# Editing a minibinder against D-alanyl-D-alanine dipeptidase

The target, D-alanyl-D-alanine dipeptidase from Actinomycetes: MPSIILMSDPEVARVPVRDCGEPLVDLRELPFVVVDPRQADAAGAFAHLREGVAWRLARAARLLPDGLRLLVTEGYRPLALQIEYFEAYAAELRLANPDWPEEYLREQTSRSLSPPEIGPHVAGAAVDLTLCTATGEELDMGTAVDASPEESDDACYTDAPHISEAARGNRRILSAALSTAGLVNYPTEWWHWSYGDRYWALMTGAPGALYGPAEFGGP

The starting design, a 69-residue minibinder: MKKDLSEKQQDHLMYKTLILWLESEDYDEFEEELEKYFEEFQLTGDSDVAEEFIDKFLTDEEFEELKNR

Folding the sequences together gives this model.
Amino acid sequence: MPSIILMSDPEVARVPVRDCGEPLVDLRELPFVVVDPRQADAAGAFAHLREGVAWRLARAARLLPDGLRLLVTEGYRPLALQIEYFEAYAAELRLANPDWPEEYLREQTSRSLSPPEIGPHVAGAAVDLTLCTATGEELDMGTAVDASPEESDDACYTDAPHISEAARGNRRILSAALSTAGLVNYPTEWWHWSYGDRYWALMTGAPGALYGPAEFGGP
Amino acid sequence: MKKDLSEKQQDHLMYKTLILWLESEDYDEFEEELEKYFEEFQLTGDSDVAEEFIDKFLTDEEFEELKNR
């Protein structure tokens, strides 16, 4: 079985970053996507992406079959929030696995959530999304967005073999549109796609990441 | 002059330009030029790239329309 490169792998951290300076834009103001508030933070950061990433979502949306829309659940995540989510999930895993060494615990945490210092959501470069119909009905993708490996019996992995034929077809539709638009998938999470971050650069062979940590809600 | 806008207003204008273009029937032709814009900006980080795009691809009428939207 080929190994998956994790966000925590040192290869990802070693990718150089030269932030190009693109601003965050509010996806709720764009006509080509649906934004679902299930991961909304109080400041609305969740609905934002770097301008160039939002452009690539627009390209992907045009490639979808008639009657389907992208449904975004989360884009930009402030660093403080990423730290909070990472530590909360690590605490859940610790409770279930009290004897795991700390380093192994953090490695297992990173299969579902990026380490804070590497986080592509913190860069405004990653988006969690699914498909919906023109009326907003979510398609069956085999799991909910954000399903953990534990909750889903690893069905959250993009290439999981044990999802229905309908769900596989829907994942292929999403993946084809986003890949054609230049985004890369994090293979442990069928919903997680990114452009311009460290992981994207490693997977595409680009010389470095275009986006470092983004700022939101200035003074 | 087109250039009395602050950097934040220029960034907002490019966002609105993107929306107007996505609603256009000439989408494919403009898409190629938008991709060249993003590639150049991402490589250089030069905010003047946005100004060059505006000057190249928007008439004065279109530019004024975007400022008012």

The target site combines a helix bearing E51, W55, R56, R59 and R62, a loop from C20 to P23, and neighbours including V25, L30, F32 and Y211. The binder lays two helices against it. All structures and outcomes here are computed rather than measured, with each edit judged from a modelled complex. Each candidate is made from, and compared with, the best so far, called the working design.

## The aromatic residues of helix 1

What does D11Y+H12K+Y15F do to the starting design?

Predicted affinity is far higher, and this candidate becomes the working design. Binder D11 only grazes the target, whereas Y11 rests on its E22 and P23. Binder F15 gives up tyrosine's contact with target E29 and hydrogen bond to the D26 backbone, keeps V25 and L30, and adds E51, A54 and W55. Binder K12 merely brushes target E51. Better burial of the rings plausibly helps, but no edit can be credited alone.

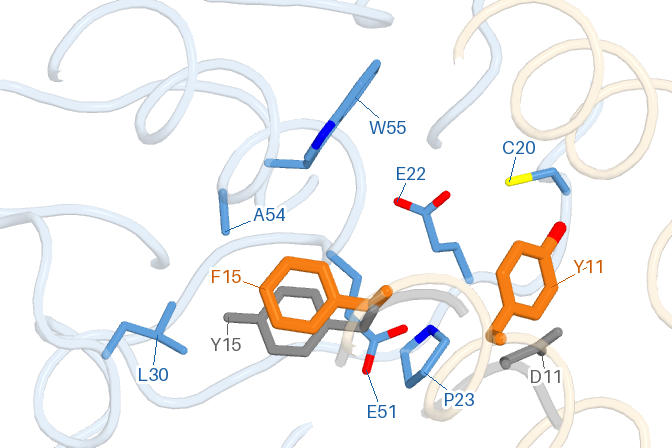
D11Y+Y15F near target E22, P23, L30 and W55, with the old binder laid onto the new pose, old side chains gray, new ones orange and target residues blue. The close-ups each come from a single predicted structure, whose polar contacts are dashed; the description keeps to bonds found in a majority of the models.

What happens when Y11F removes that tyrosine's hydroxyl?

The candidate ranks far lower, so Y11 stays. Binder F11 still lies against target E22 and P23 and adds E51. Elsewhere the binder gains contact with target P31, F32 and R59, while its F15 leaves target V25. These shifts do not explain so large a drop.

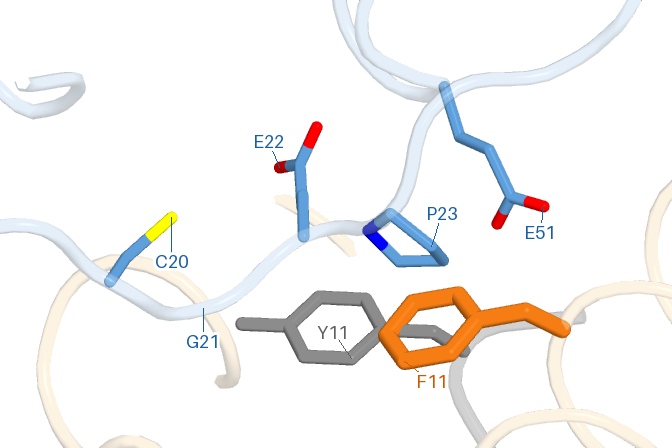
Y11F beside target C20, G21, E22, P23 and E51.

## The nonpolar face of helix 1, and Q42 on helix 2

How does F15V+L18K+E23R fare?

It underperforms badly in silico and is dropped, with no reliable placement on the target. In the working design, binder F15 fills a largely nonpolar patch, L18 leans on target W55, and binder E23 hardly reaches target P31. Shrinking the ring and putting a charge beside it may undo that packing, though the effects cannot be separated.

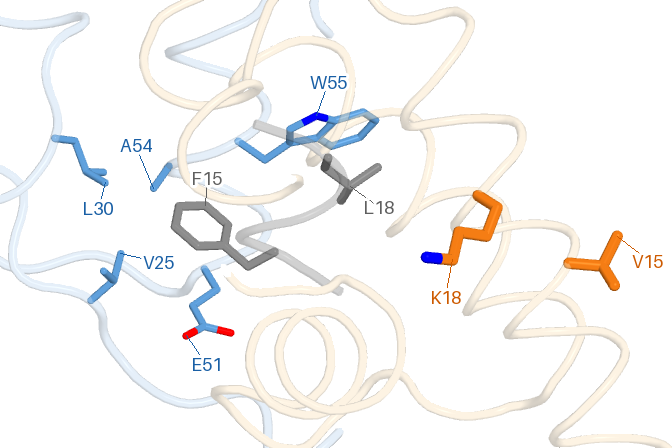
F15V+L18K laid onto the earlier design's pose, near target V25, L30, A54 and W55.

What follows from Q42V, on helix 2?

Predicted affinity is much lower, and Q42 is kept. The glutamine hydrogen-bonds to target E22 and Y211, while the valine candidate cannot be positioned with confidence. Valine's short side chain has no hydrogen-bonding group, so the edit probably removes a polar anchor.

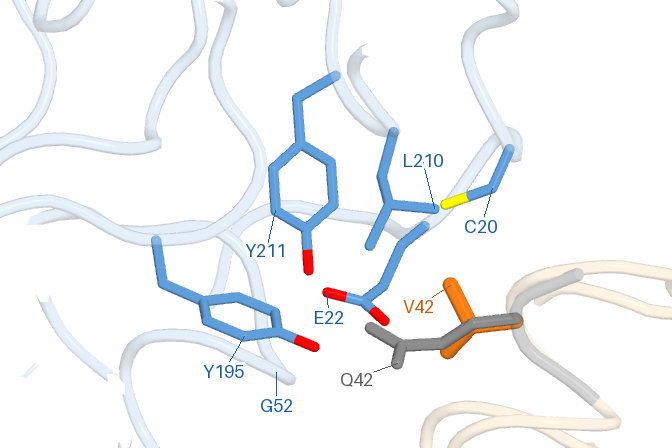
Q42V laid onto the earlier design's pose, near target E22, Y195 and Y211.

Where does F15N+E31D+Q42H rank?

Far lower, and it is discarded. Its bound arrangement is uncertain, leaving only the old contacts to reason from. Asparagine is a small, polar substitute for binder F15; aspartate shortens the side chain that forms a salt bridge with target R59; histidine changes the geometry offered to target E22 and Y211. Any of these could contribute.

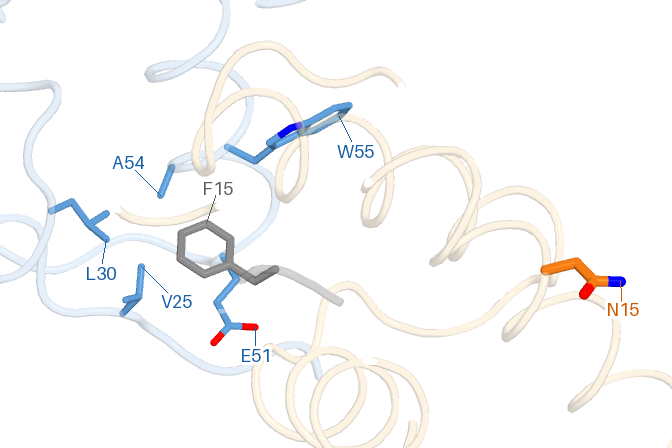
F15N laid onto the earlier design's pose, near target V25, L30, A54 and W55.

## Along the length of helix 1

What is the effect of L22G?

The candidate strongly underperforms in silico, so leucine remains. Binder L22 sits against target W55 and A58, and its backbone hydrogen-bonds to target R62. With glycine, no dependable pose emerges. Glycine has no side chain to bury and tends to destabilize helices, and either could matter.

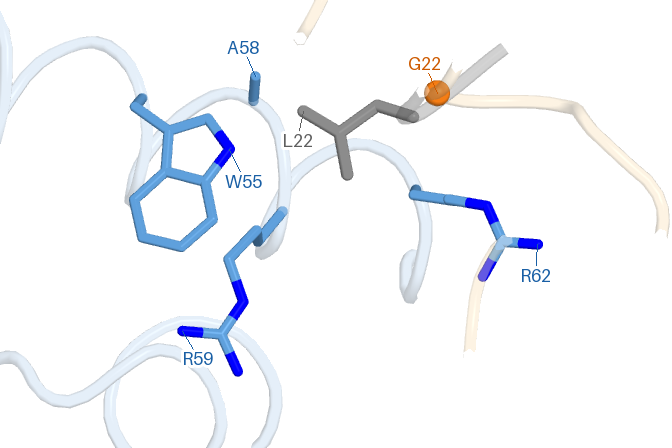
L22G laid onto the earlier design's pose, near target W55, A58, R59 and R62.

And E7K, near the start of the helix?

This candidate ranks higher and becomes the working design. Binder E7 scarcely meets target C20, but K7 hydrogen-bonds to its backbone. Binder Y11 also gains contact with target C20 and G21, and binder K12 with target P23. Unlike glutamate, lysine can donate a hydrogen bond to a backbone carbonyl, which may draw the helix against the loop.

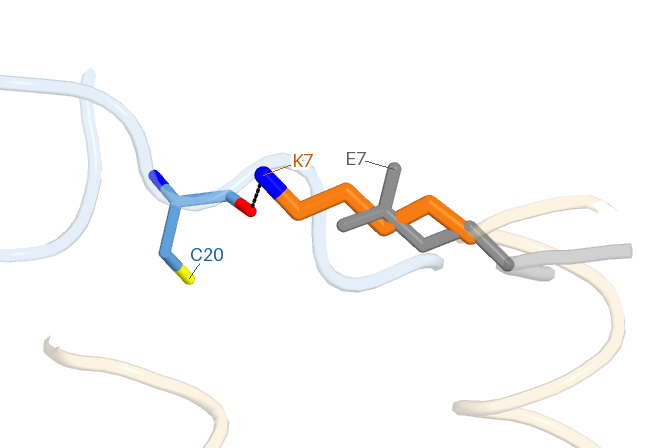
E7K beside target C20.

How does lysine do farther along, in L22K?

Predicted affinity is far lower, and the edit is not kept. In the current model, binder L22 contacts target F32 and A58. K22 retains F32, loses A58 and the backbone hydrogen bond to target R62, and brings its positive charge close to that arginine. Together with L22G, this suggests the position needs nonpolar bulk.

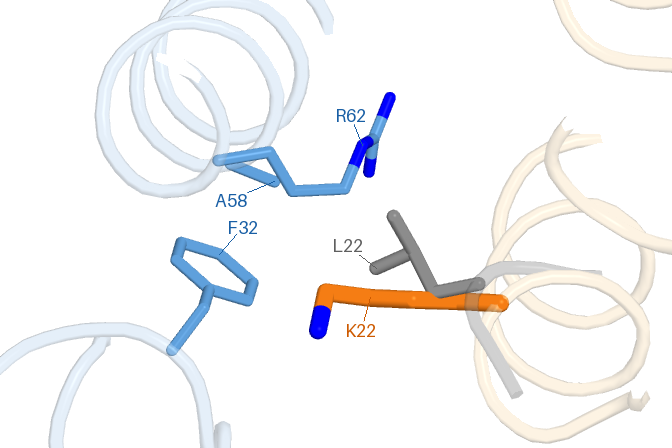
L22K among target F32, A58 and R62.

## Helix 2 and the target's arginines

What comes of trading a charge for a hydrocarbon in E35L?

The ranking is essentially unchanged, so E35 stays. Leucine forfeits salt bridges to target R56 and R59 but still touches W55, which binder F38 now contacts too. Packing may offset the loss, or the bridges may be worth little, as is common where water competes for charges.

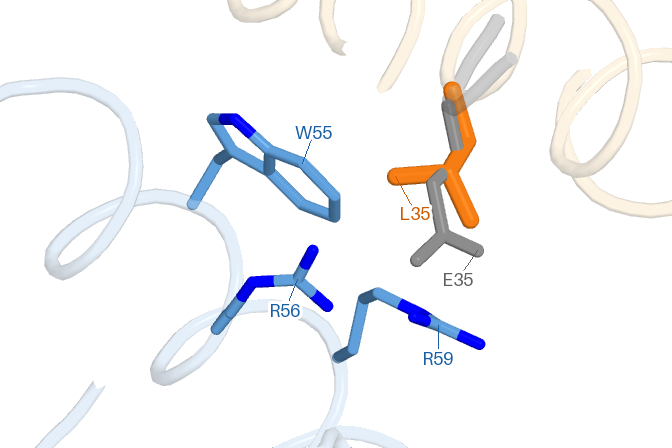
E35L beside target W55, R56 and R59.

How does Y27D compare with the working design?

It underperforms in silico and is set aside. Binder Y27 hydrogen-bonds to target W55 and lies along R62. D27 makes no lasting contact, and binder D28 loses its salt bridge to target R62. An acid might seem suited to an arginine, but tyrosine's reach and flat ring apparently matter more.

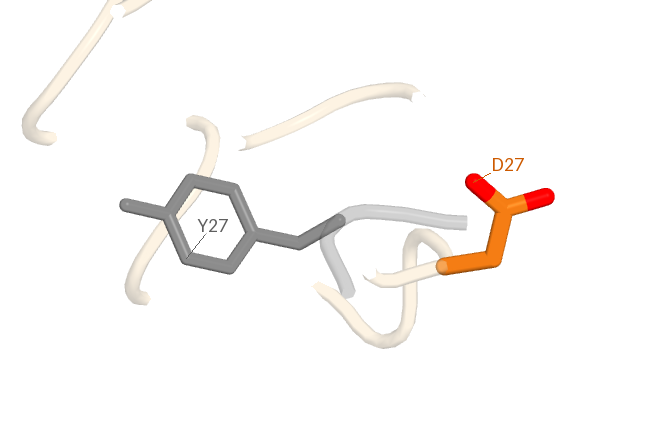
Y27D with the old binder laid onto the new pose and no target residue close enough to draw.

## Around target E51 and W55

What does I19M change?

Predicted affinity is higher, and M19 joins the working design. Binder I19 touches target L30 and F32, whereas M19 reaches target W55. Binder F38 also gains W55, although binder L22 loses target A58. Methionine, flexible and unbranched, probably fits around the broad tryptophan ring more easily.

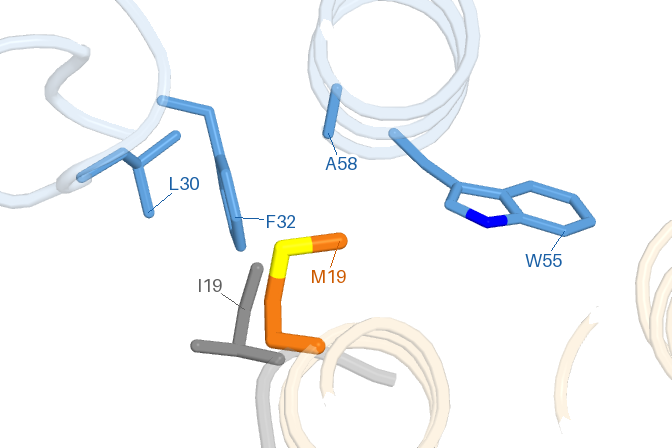
I19M among target L30, F32, W55 and A58.

What is the result of K12S+F30Y+E35Q?

The candidate performs about equally in silico and is not adopted. Binder S12 loses lysine's contact with target P23 and only skims E51. Binder position 30 has no steady contact with either ring. Binder Q35 stays on target W55, replacing the salt bridges with a hydrogen bond to R59. As with E35L, the charge here seems dispensable.

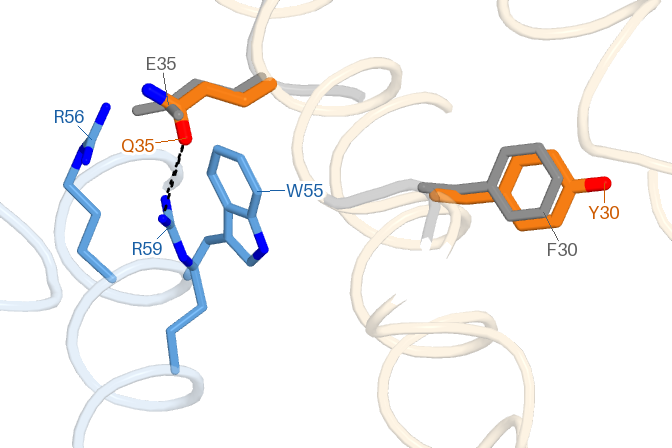
F30Y+E35Q with target W55, R56 and R59.

What about K12T on its own?

Predicted affinity holds about level, and K12 remains. Threonine exchanges packing against target P23 for a hydrogen bond to target E51, while binder M19 adds target F32 and A58. Alongside the serine candidate, this suggests that position 12 tolerates varied polar side chains.

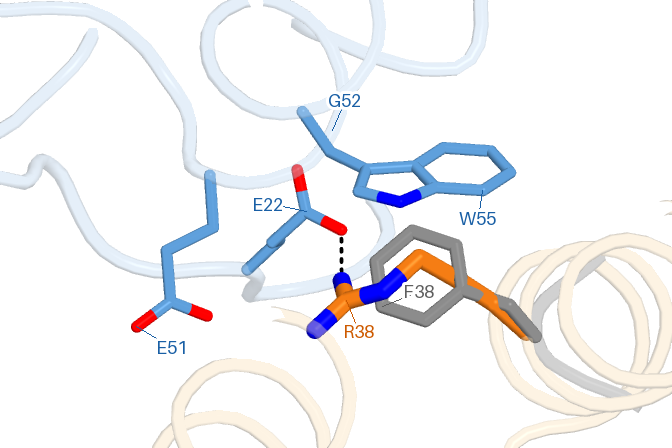
K12T beside target P23 and E51.

Where does F38R place the design?

It ranks lower, so phenylalanine is retained. Binder F38 covers target E22, G52 and W55. R38 instead forms a salt bridge with target E22; binder L22 also loses target W55, while M19 gains target F32. The new charge pair apparently does not repay the lost packing.

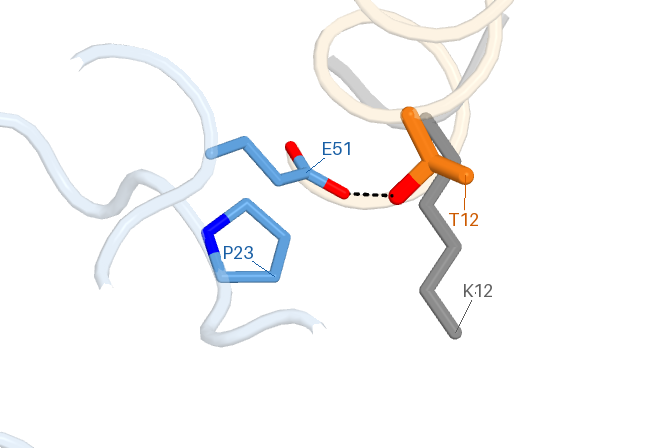
F38R near target E22, E51, G52 and W55.

How does M19E+K36E+F38I perform?

It underperforms in silico and is left behind. Binder E19 abandons target W55 and only grazes its L30 and P31. Binder I38 holds none of phenylalanine's contacts, and position 36 stays off the interface. Binder F15 shifts from target V25, L30 and A54 toward E22 and G52. Reduced cover over target W55 is a likely cause, though no single edit is isolated.

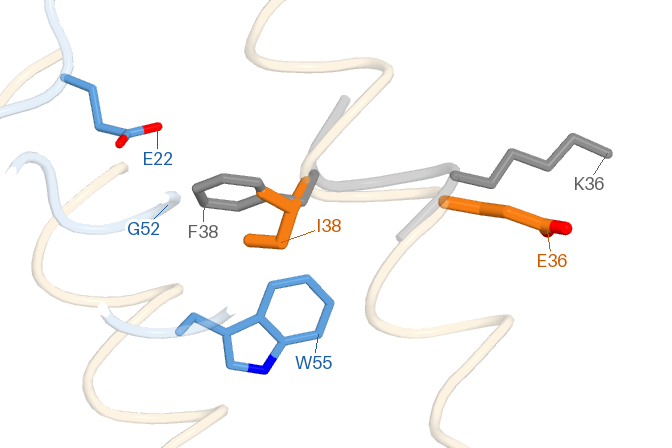
K36E+F38I with target E22, G52 and W55.

## The whole interface

The best design carries E7K+D11Y+H12K+Y15F+I19M. It ranks far higher than the start, and its interface is predicted with confidence.

Its sequence: MKKDLSKKQQYKLMFKTLMLWLESEDYDEFEEELEKYFEEFQLTGDSDVAEEFIDKFLTDEEFEELKNR

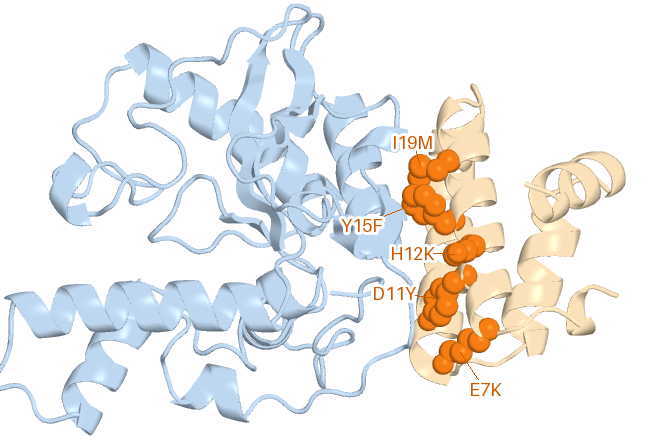
The final complex, with the target pale blue, the binder pale orange and side chains that differ from the start as orange spheres.

The predictions favor a binder that surrounds target W55 with nonpolar side chains: phenylalanine at 15 and 38, methionine at 19, and leucine at 18 and 22. Single edits support positions 19, 22 and 38, while the case for 15 and 18 rests on contacts and combined edits.

Around that core, they favor side chains able to hydrogen-bond. Binder K7 and Y11 both bond to the target C20 backbone in the final model, a possible clue to why tyrosine outranks phenylalanine at 11. Binder Y27 bonds to target W55, and binder Q42 to target E22 and Y211. Binder acids at 28, 31, 35 and 39 pair with target arginines, though only 35 is edited alone and, like 12, it tolerates change.

The predictions disfavor glycine or lysine at binder position 22, valine at 42, removal of the Y11 hydroxyl, and trading the rings at 27 or 38 for charges, even when an opposite charge lies nearby on the target.